User: A phenylalanine sits in a loop of my target, a flavodoxin family protein from Devosia sp., next to a hydrophobic helix. How does my 63-residue minibinder meet that site?

Target: MRIAIIYDSVFGNTAHIAEAIGRSAHSLGEVTMLPVRDAHSLDPAAFDLLVIGSPTRGFAPTPAIAEFTASLATGTTRAAAFDTRLDPDHIQPAPLRWVIQVGGYAANRIAEGLRHRGYEVVEPHGDFLVEAAEGPLKPGEIERAEAWLRQVAGSSPAA

Starting binder: NILAKLTPYERKWAYIIRKVLKPVDKSSKYSKAEKRRIRRLARRLFKFQFGIDVDFEKDFKDE

Here is the predicted structure of the unmutated complex.
């Protein structure tokens, strides 16, 4: 299996998740891991799985990830999206949960952009928790990322 | 004023959050302490998303 992992990171937390995903992916095949700034010439058709990740900032992926997904050649390669996001335990009151629901998360926007260009995006999206913008990752998220990659790489496309 | 320094996108979200907070401030479902906590969490949420510290009570007193 040929796996591409493309990511952006502002404070390092998303890069740590991408690294965990890459370690898990190496047991499944050949891994190409690129920060998004180095991914402009990537050919999606050369891969069996595309994994694209971003922190959620301003209820969106980073501009670089948004631009990458918007400019990607149309195709049908299997894809998976992930983000890092604030632990919902820090935002419990119902009014504020509604704000987050309306605003959304980077992985959902990445998936929407990829589907618009024809890619089959495997669910679930990766939703990895941080304690604050600068981190740290919530305990257990590295292991969740490794398990998530195995899940999305083992999933069959909907028939 | 911090609102004047926000981009249009950041200001849109600041106003959305303020709109969500107005019914909370008027509600009898929440104690004074709970209202203060909800305002603090809104401030934290905005800072998490945009890196900018907005006080939804003091910075919007004309709204």
């Amino acid at each position: 299996m040929r796996i591409a992992i493309i990511y952006d990171s502002v404070f390092g937390n998303t890069a740590h998740i991408a690294e965990a995903i890459g370690r898990s992916a190496h047991s499944l095949g050949e891994v190409t891991m690129l920060p998004v700034r180095d991914a402009h010439s990537l050919d999606p058709a050369a891969f069996d799985l595309l994994v694209i990740g971003s922190p959620t900032r301003g209820f969106a992926p980073t501009p670089a990830i948004a631009e990458f997904t918007a400019s990607l050649a149309t195709g049908t390669t299997r894809a998976a999206a992930f983000d890092t996001r604030l632990d919902p335990d820090h935002i419990q009151p119902a009014p504020l949960r509604w704000v987050i629901q309306v605003g959304g998360y980077a992985a959902n926007r990445i998936a929407e952009g990829l589907r618009h260009r024809g890619y089959e995006v495997v669910e679930p999206h990766g939703d990895f928790l941080v304690e604050a913008a600068e981190g740290p990752l919530k305990p257990g998220e590295i292991e969740r990322a490794e398990a998530w990659l195995r899940q999305v790489a083992g999933s069959s496309p909907a028939a | 004023n911090i609102l004047a320094k926000l981009t249009p996108y950041e200001r849109k979200w600041a106003y959305i959050i303020r709109k969500v907070l107005k019914p909370v401030d008027k509600s009898s479902k929440y104690s004074k302490a709970e209202k203060r906590r909800i305002r603090r969490l809104a401030r934290r949420l905005f800072k998490f998303q945009f890196g900018i510290d907005v006080d939804f009570e003091k910075d919007f007193k004309d709204e």

Expert: With two helices. Binder W13, Q49 and F50 gather around that phenylalanine, F59, while I17, V20 and L45 lie against target V99. All structures and binding outcomes here are computed predictions, not measurements.

User: Taking this binder as the baseline, what's the verdict on Y9→Q + F48→W?

Expert: Unfavourable, with much weaker predicted binding. Y9, in the first helix, hydrogen-bonds to the backbone of target G58. F48, in the second, nestles among target R85, L86, V130, A132 and A133. The variant has no reliable placement. Tryptophan may be too bulky, but either change could be responsible.

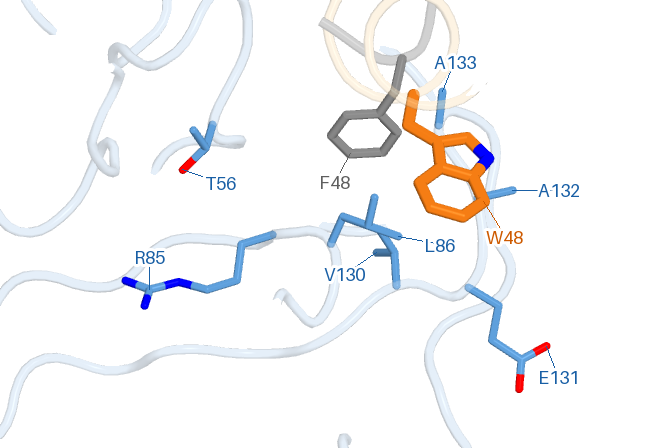
F48→W near target L86, V130 and A133, with the old side chain gray, the new one orange and target residues blue. The close-ups each come from a single predicted structure, whose polar contacts are dashed; the text counts only contacts that most of the models share.

User: Is the V20→S + L45→Y variant predicted to bind more strongly?

Expert: No, it appears to bind far more weakly. V20 rests on target P95 and V99, and L45 on target I91, V99 and I100. The new contacts are uncertain, but both changes bring hydroxyl groups to a greasy surface, which plausibly suits them poorly.

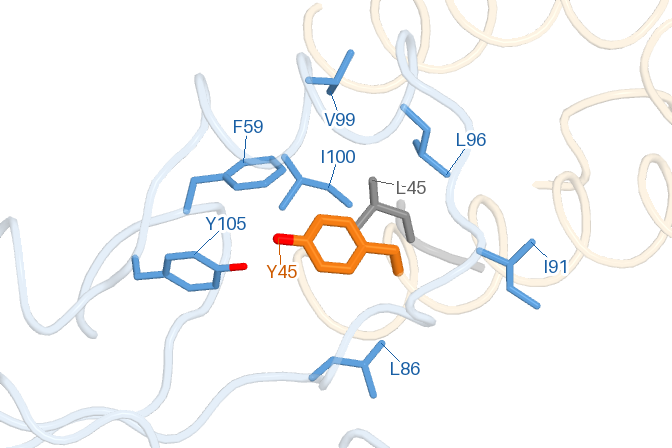
L45→Y beside target I91, V99 and I100.

User: Is F48→S + Q49→E likely to strengthen binding?

Expert: No, it probably weakens it greatly, and no dependable complex is predicted. Baseline Q49 hydrogen-bonds to the backbone of target G58 and F59. Glutamate's side chain lacks glutamine's donor group, and serine would leave F48's pocket mostly empty, so both may contribute.

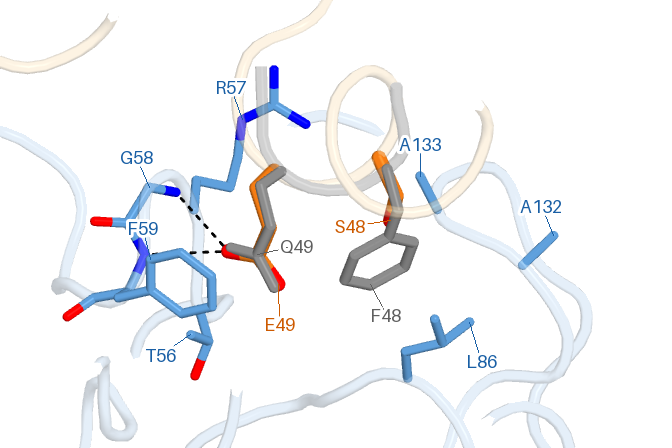
F48→S + Q49→E near target G58, F59 and L86.

User: If L45→F + F48→S were adopted, would it be worth keeping?

Expert: No, modelled binding declines sharply, with no clear docking position. A larger residue facing target I100 apparently cannot make up for losing the ring one helical turn away, and may add crowding of its own.

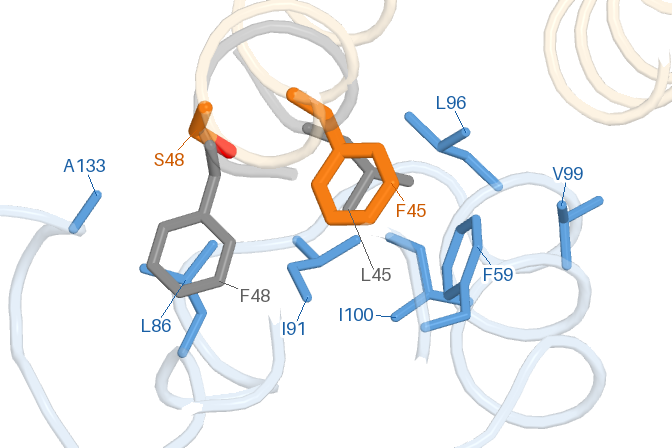
L45→F + F48→S near target F59, L86 and I100.

User: Does Y9→R + L41→E + F48→L weaken the interaction?

Expert: Yes, the predicted interaction weakens severely, leaving its geometry unresolved. Charges replace Y9, against target G58, and L41, against target P93, while leucine offers the pocket less surface than phenylalanine. Any of these could cost packing.

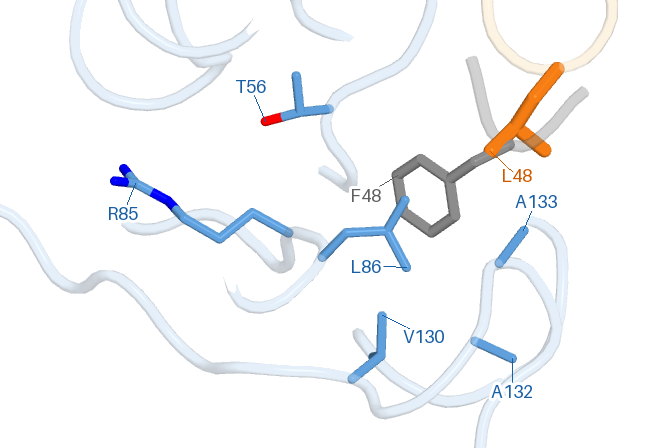
F48→L among target R85, L86 and V130.

User: For binding, is K22→R + F48→S + K61→L an upgrade or a downgrade?

Expert: A large predicted downgrade, without a trustworthy bound arrangement. Neither first-helix K22 nor loop residue K61 holds onto the target in the baseline, so the lost F48 ring is the likeliest cause, though it isn't isolated.

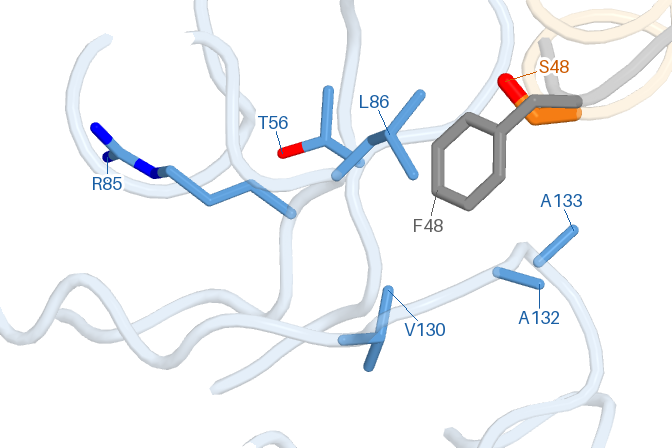
F48→S among target L86, V130 and A132.

User: What's the verdict on R44→H + Q49→W + G51→E?

Expert: Unfavourable, with weaker computed binding. R44 hydrogen-bonds to target H90 and the E131 backbone, whereas H44 only grazes target A133. W49 keeps the backbone-to-backbone bond with target G58 and lies against F59, V99 and I100, but loses glutamine's other hydrogen bonds. Loop residue E51 gains a salt bridge to target R57. Packing also shifts: binder L41 moves from target P93 to L96, V24 leaves target P95, and L45 leaves target I100. The losses seem to outweigh the gains.

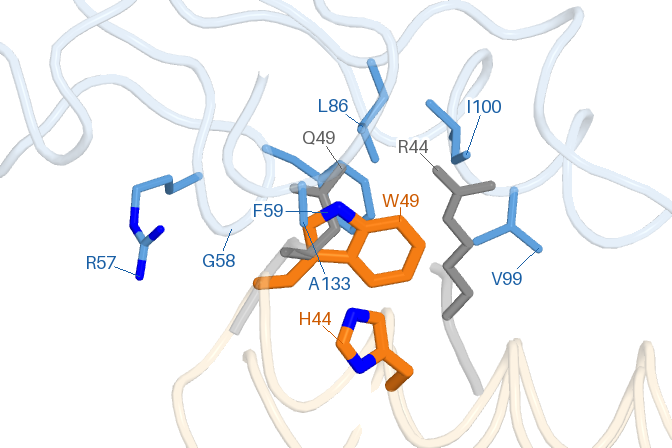
Q49→W + R44→H near target G58, F59 and A133.

User: Is the R18→H + R37→E variant predicted to bind more strongly?

Expert: Yes, it appears to, and it becomes the baseline. These positions, one on each helix, make no lasting target contact before or after, so contacts don't explain the gain. Easing repulsion within this positively charged binder is one possibility.

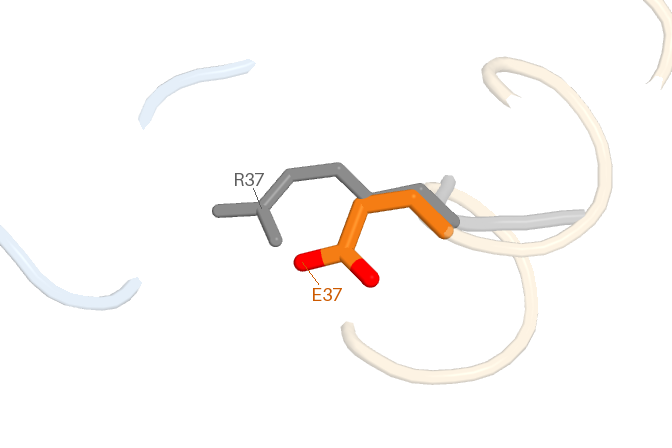
R37→E, with no target residue close enough to draw.

User: Is R44→E + E57→K likely to strengthen binding?

Expert: Yes, stronger binding is expected, and both changes join the baseline. In the preceding baseline, R44 only brushes target H90, and E44 does the same. Loop position 57 has no steady contact either way, so the interface offers no clear explanation.

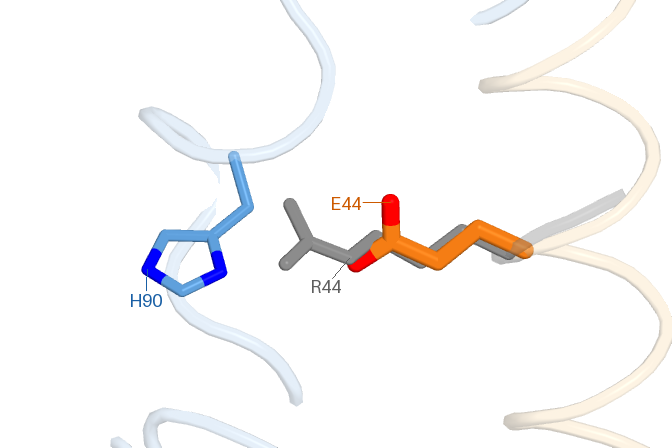
R44→E beside target H90.

User: If A42→V + E44→I were adopted, would it be worth keeping?

Expert: No, predicted binding falls steeply, and the binder's placement becomes uncertain. Little A42 sits against target L96, where valine may not fit. Both new residues also branch close to the backbone, which could strain the second helix.

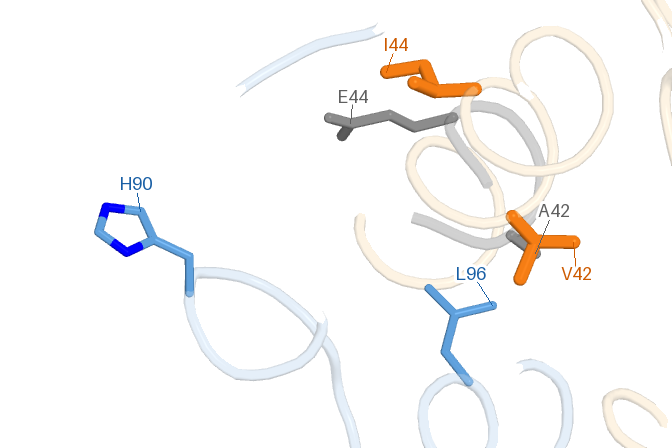
A42→V + E44→I near target H90 and L96.

User: Does S28→G + R36→K + K61→A weaken the interaction?

Expert: Yes, the modelled interaction is far weaker. Loop positions 28 and 61 and second-helix position 36 have no stable target contacts in either design, leaving the drop unexplained. Glycine might loosen the loop between the helices.

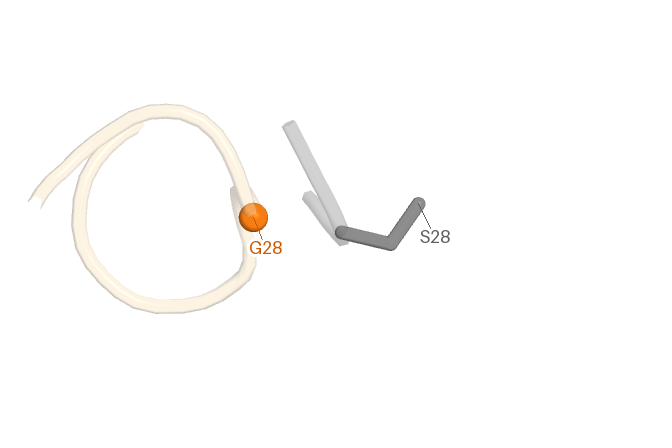
S28→G, with no target residue within drawing range.

User: Is I16→E + F48→L an upgrade or a downgrade?

Expert: A major downgrade in predicted binding, with no credible docking. First-helix I16 only skims target W98. Glutamate would put a charge beside that ring, while leucine may underfill F48's pocket; their effects can't be separated.

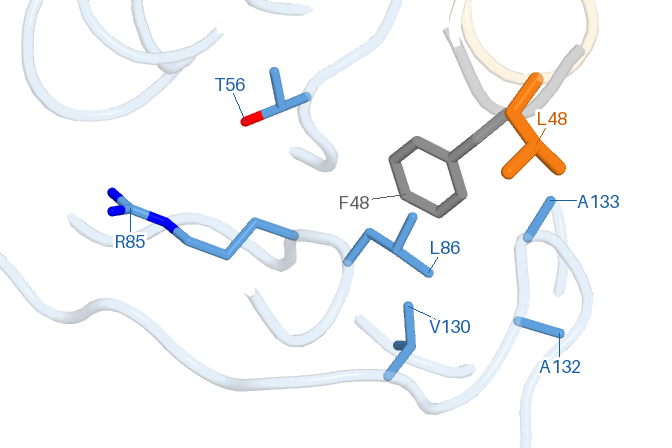
F48→L near target L86, V130 and A133.

User: What's the verdict on E44→A + F48→V?

Expert: Unfavourable: expected binding is much weaker, and the new contacts can't be assigned. E44 has just a glancing contact with target H90, so suspicion falls mainly on valine, probably too short to span target L86, V130 and A133 as F48 does.

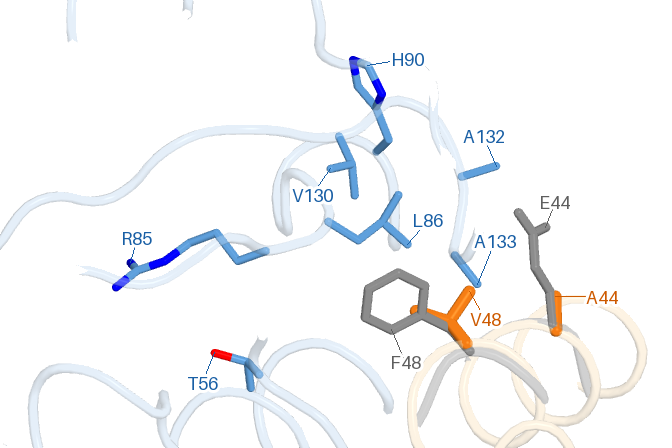
F48→V + E44→A near target L86, H90 and V130.

User: Is the V20→I + L41→G variant predicted to bind more strongly?

Expert: No, it appears to bind much more weakly. I20 keeps the contacts V20 now makes with target P95, W98 and V99. However, L41 covers target I91 and P93, while G41 merely grazes target L96. Lost packing and a floppier helix are the likelier causes.

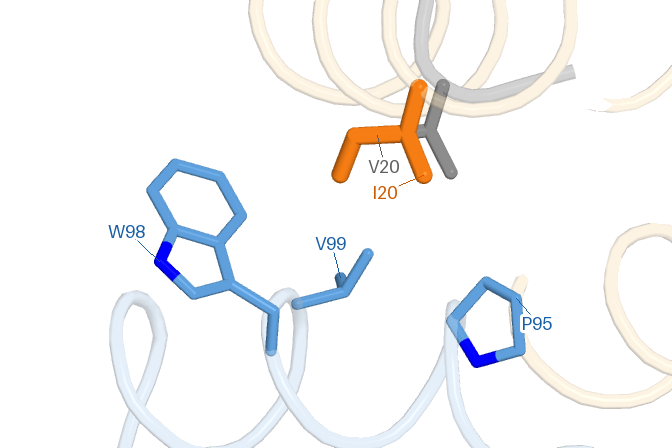
V20→I against target P95, W98 and V99.

User: Is L45→F + F48→V + F50→Y likely to strengthen binding?

Expert: No, a large loss is predicted, with no settled binding mode. The changes add bulk where L45 meets target I100, shrink the pocket residue, and add a hydroxyl where F50 meets target G58 and F59. Together they probably spoil the second helix's fit.

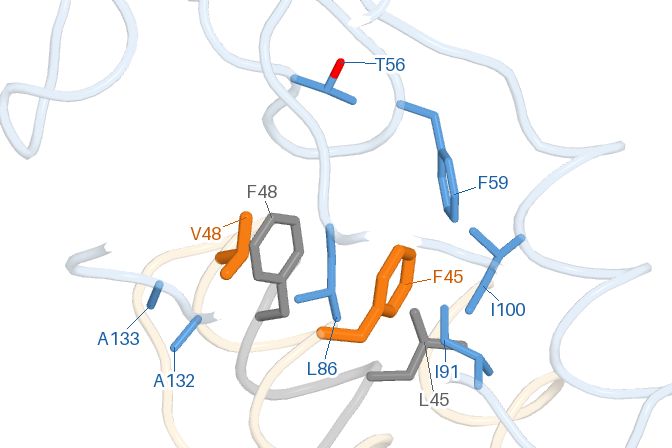
F48→V + L45→F near target F59, L86 and I100.

User: If A4→S + P23→A + R36→K were adopted, would it be worth keeping?

Expert: Yes, predicted binding improves, making this the baseline. None of these positions steadily touches the target before or after, but binder loop residue Y30 now settles against target P95. Removing proline from the first helix may reposition that loop, though S4, near the chain's start, or K36 could contribute. R36→K also appears in a much poorer variant, so it guarantees nothing.

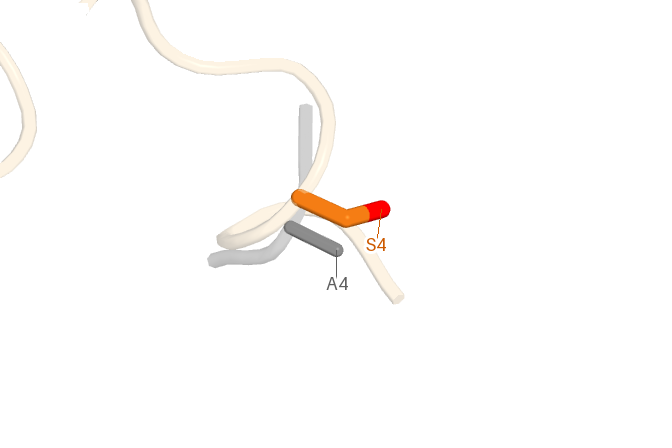
A4→S, with no target residue near enough to show.

User: Which design comes out best overall?

Expert: That latest baseline, predicted to bind far better than the start. It carries A4→S + R18→H + P23→A + R36→K + R37→E + R44→E + E57→K.

Final binder: NILSKLTPYERKWAYIIHKVLKAVDKSSKYSKAEKKEIRRLARELFKFQFGIDVDFKKDFKDE

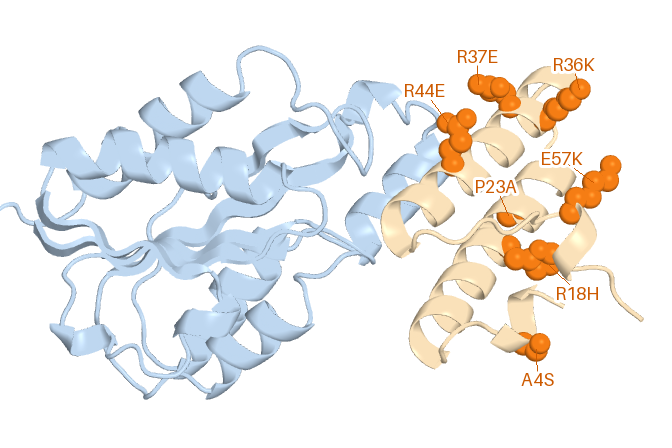
The final complex, with the target pale blue, the binder pale orange and side chains that differ from the start as orange spheres.

User: So what does this target want from a binder?

Expert: The predictions favour phenylalanine at binder position 48, its ring among target L86, V130, A132 and A133 and its backbone bonded to target R57. Every variant replacing it fares far worse, though always alongside other changes. The target's G58–F59 backbone suits hydrogen-bond donors, supplied by binder Y9 and Q49, with aromatic W13 and F50 around target F59.

Along the target's I91–I100 stretch, they favour nonpolar binder side chains: I17, V20, V24, I38, L41, L45 and a small A42, joined by the Y30 ring. They argue against adding charge, hydroxyls or bulk at those aliphatic positions, or cutting one back to glycine. The predicted gains all come from variants that keep this core and change residues at or beyond its edge.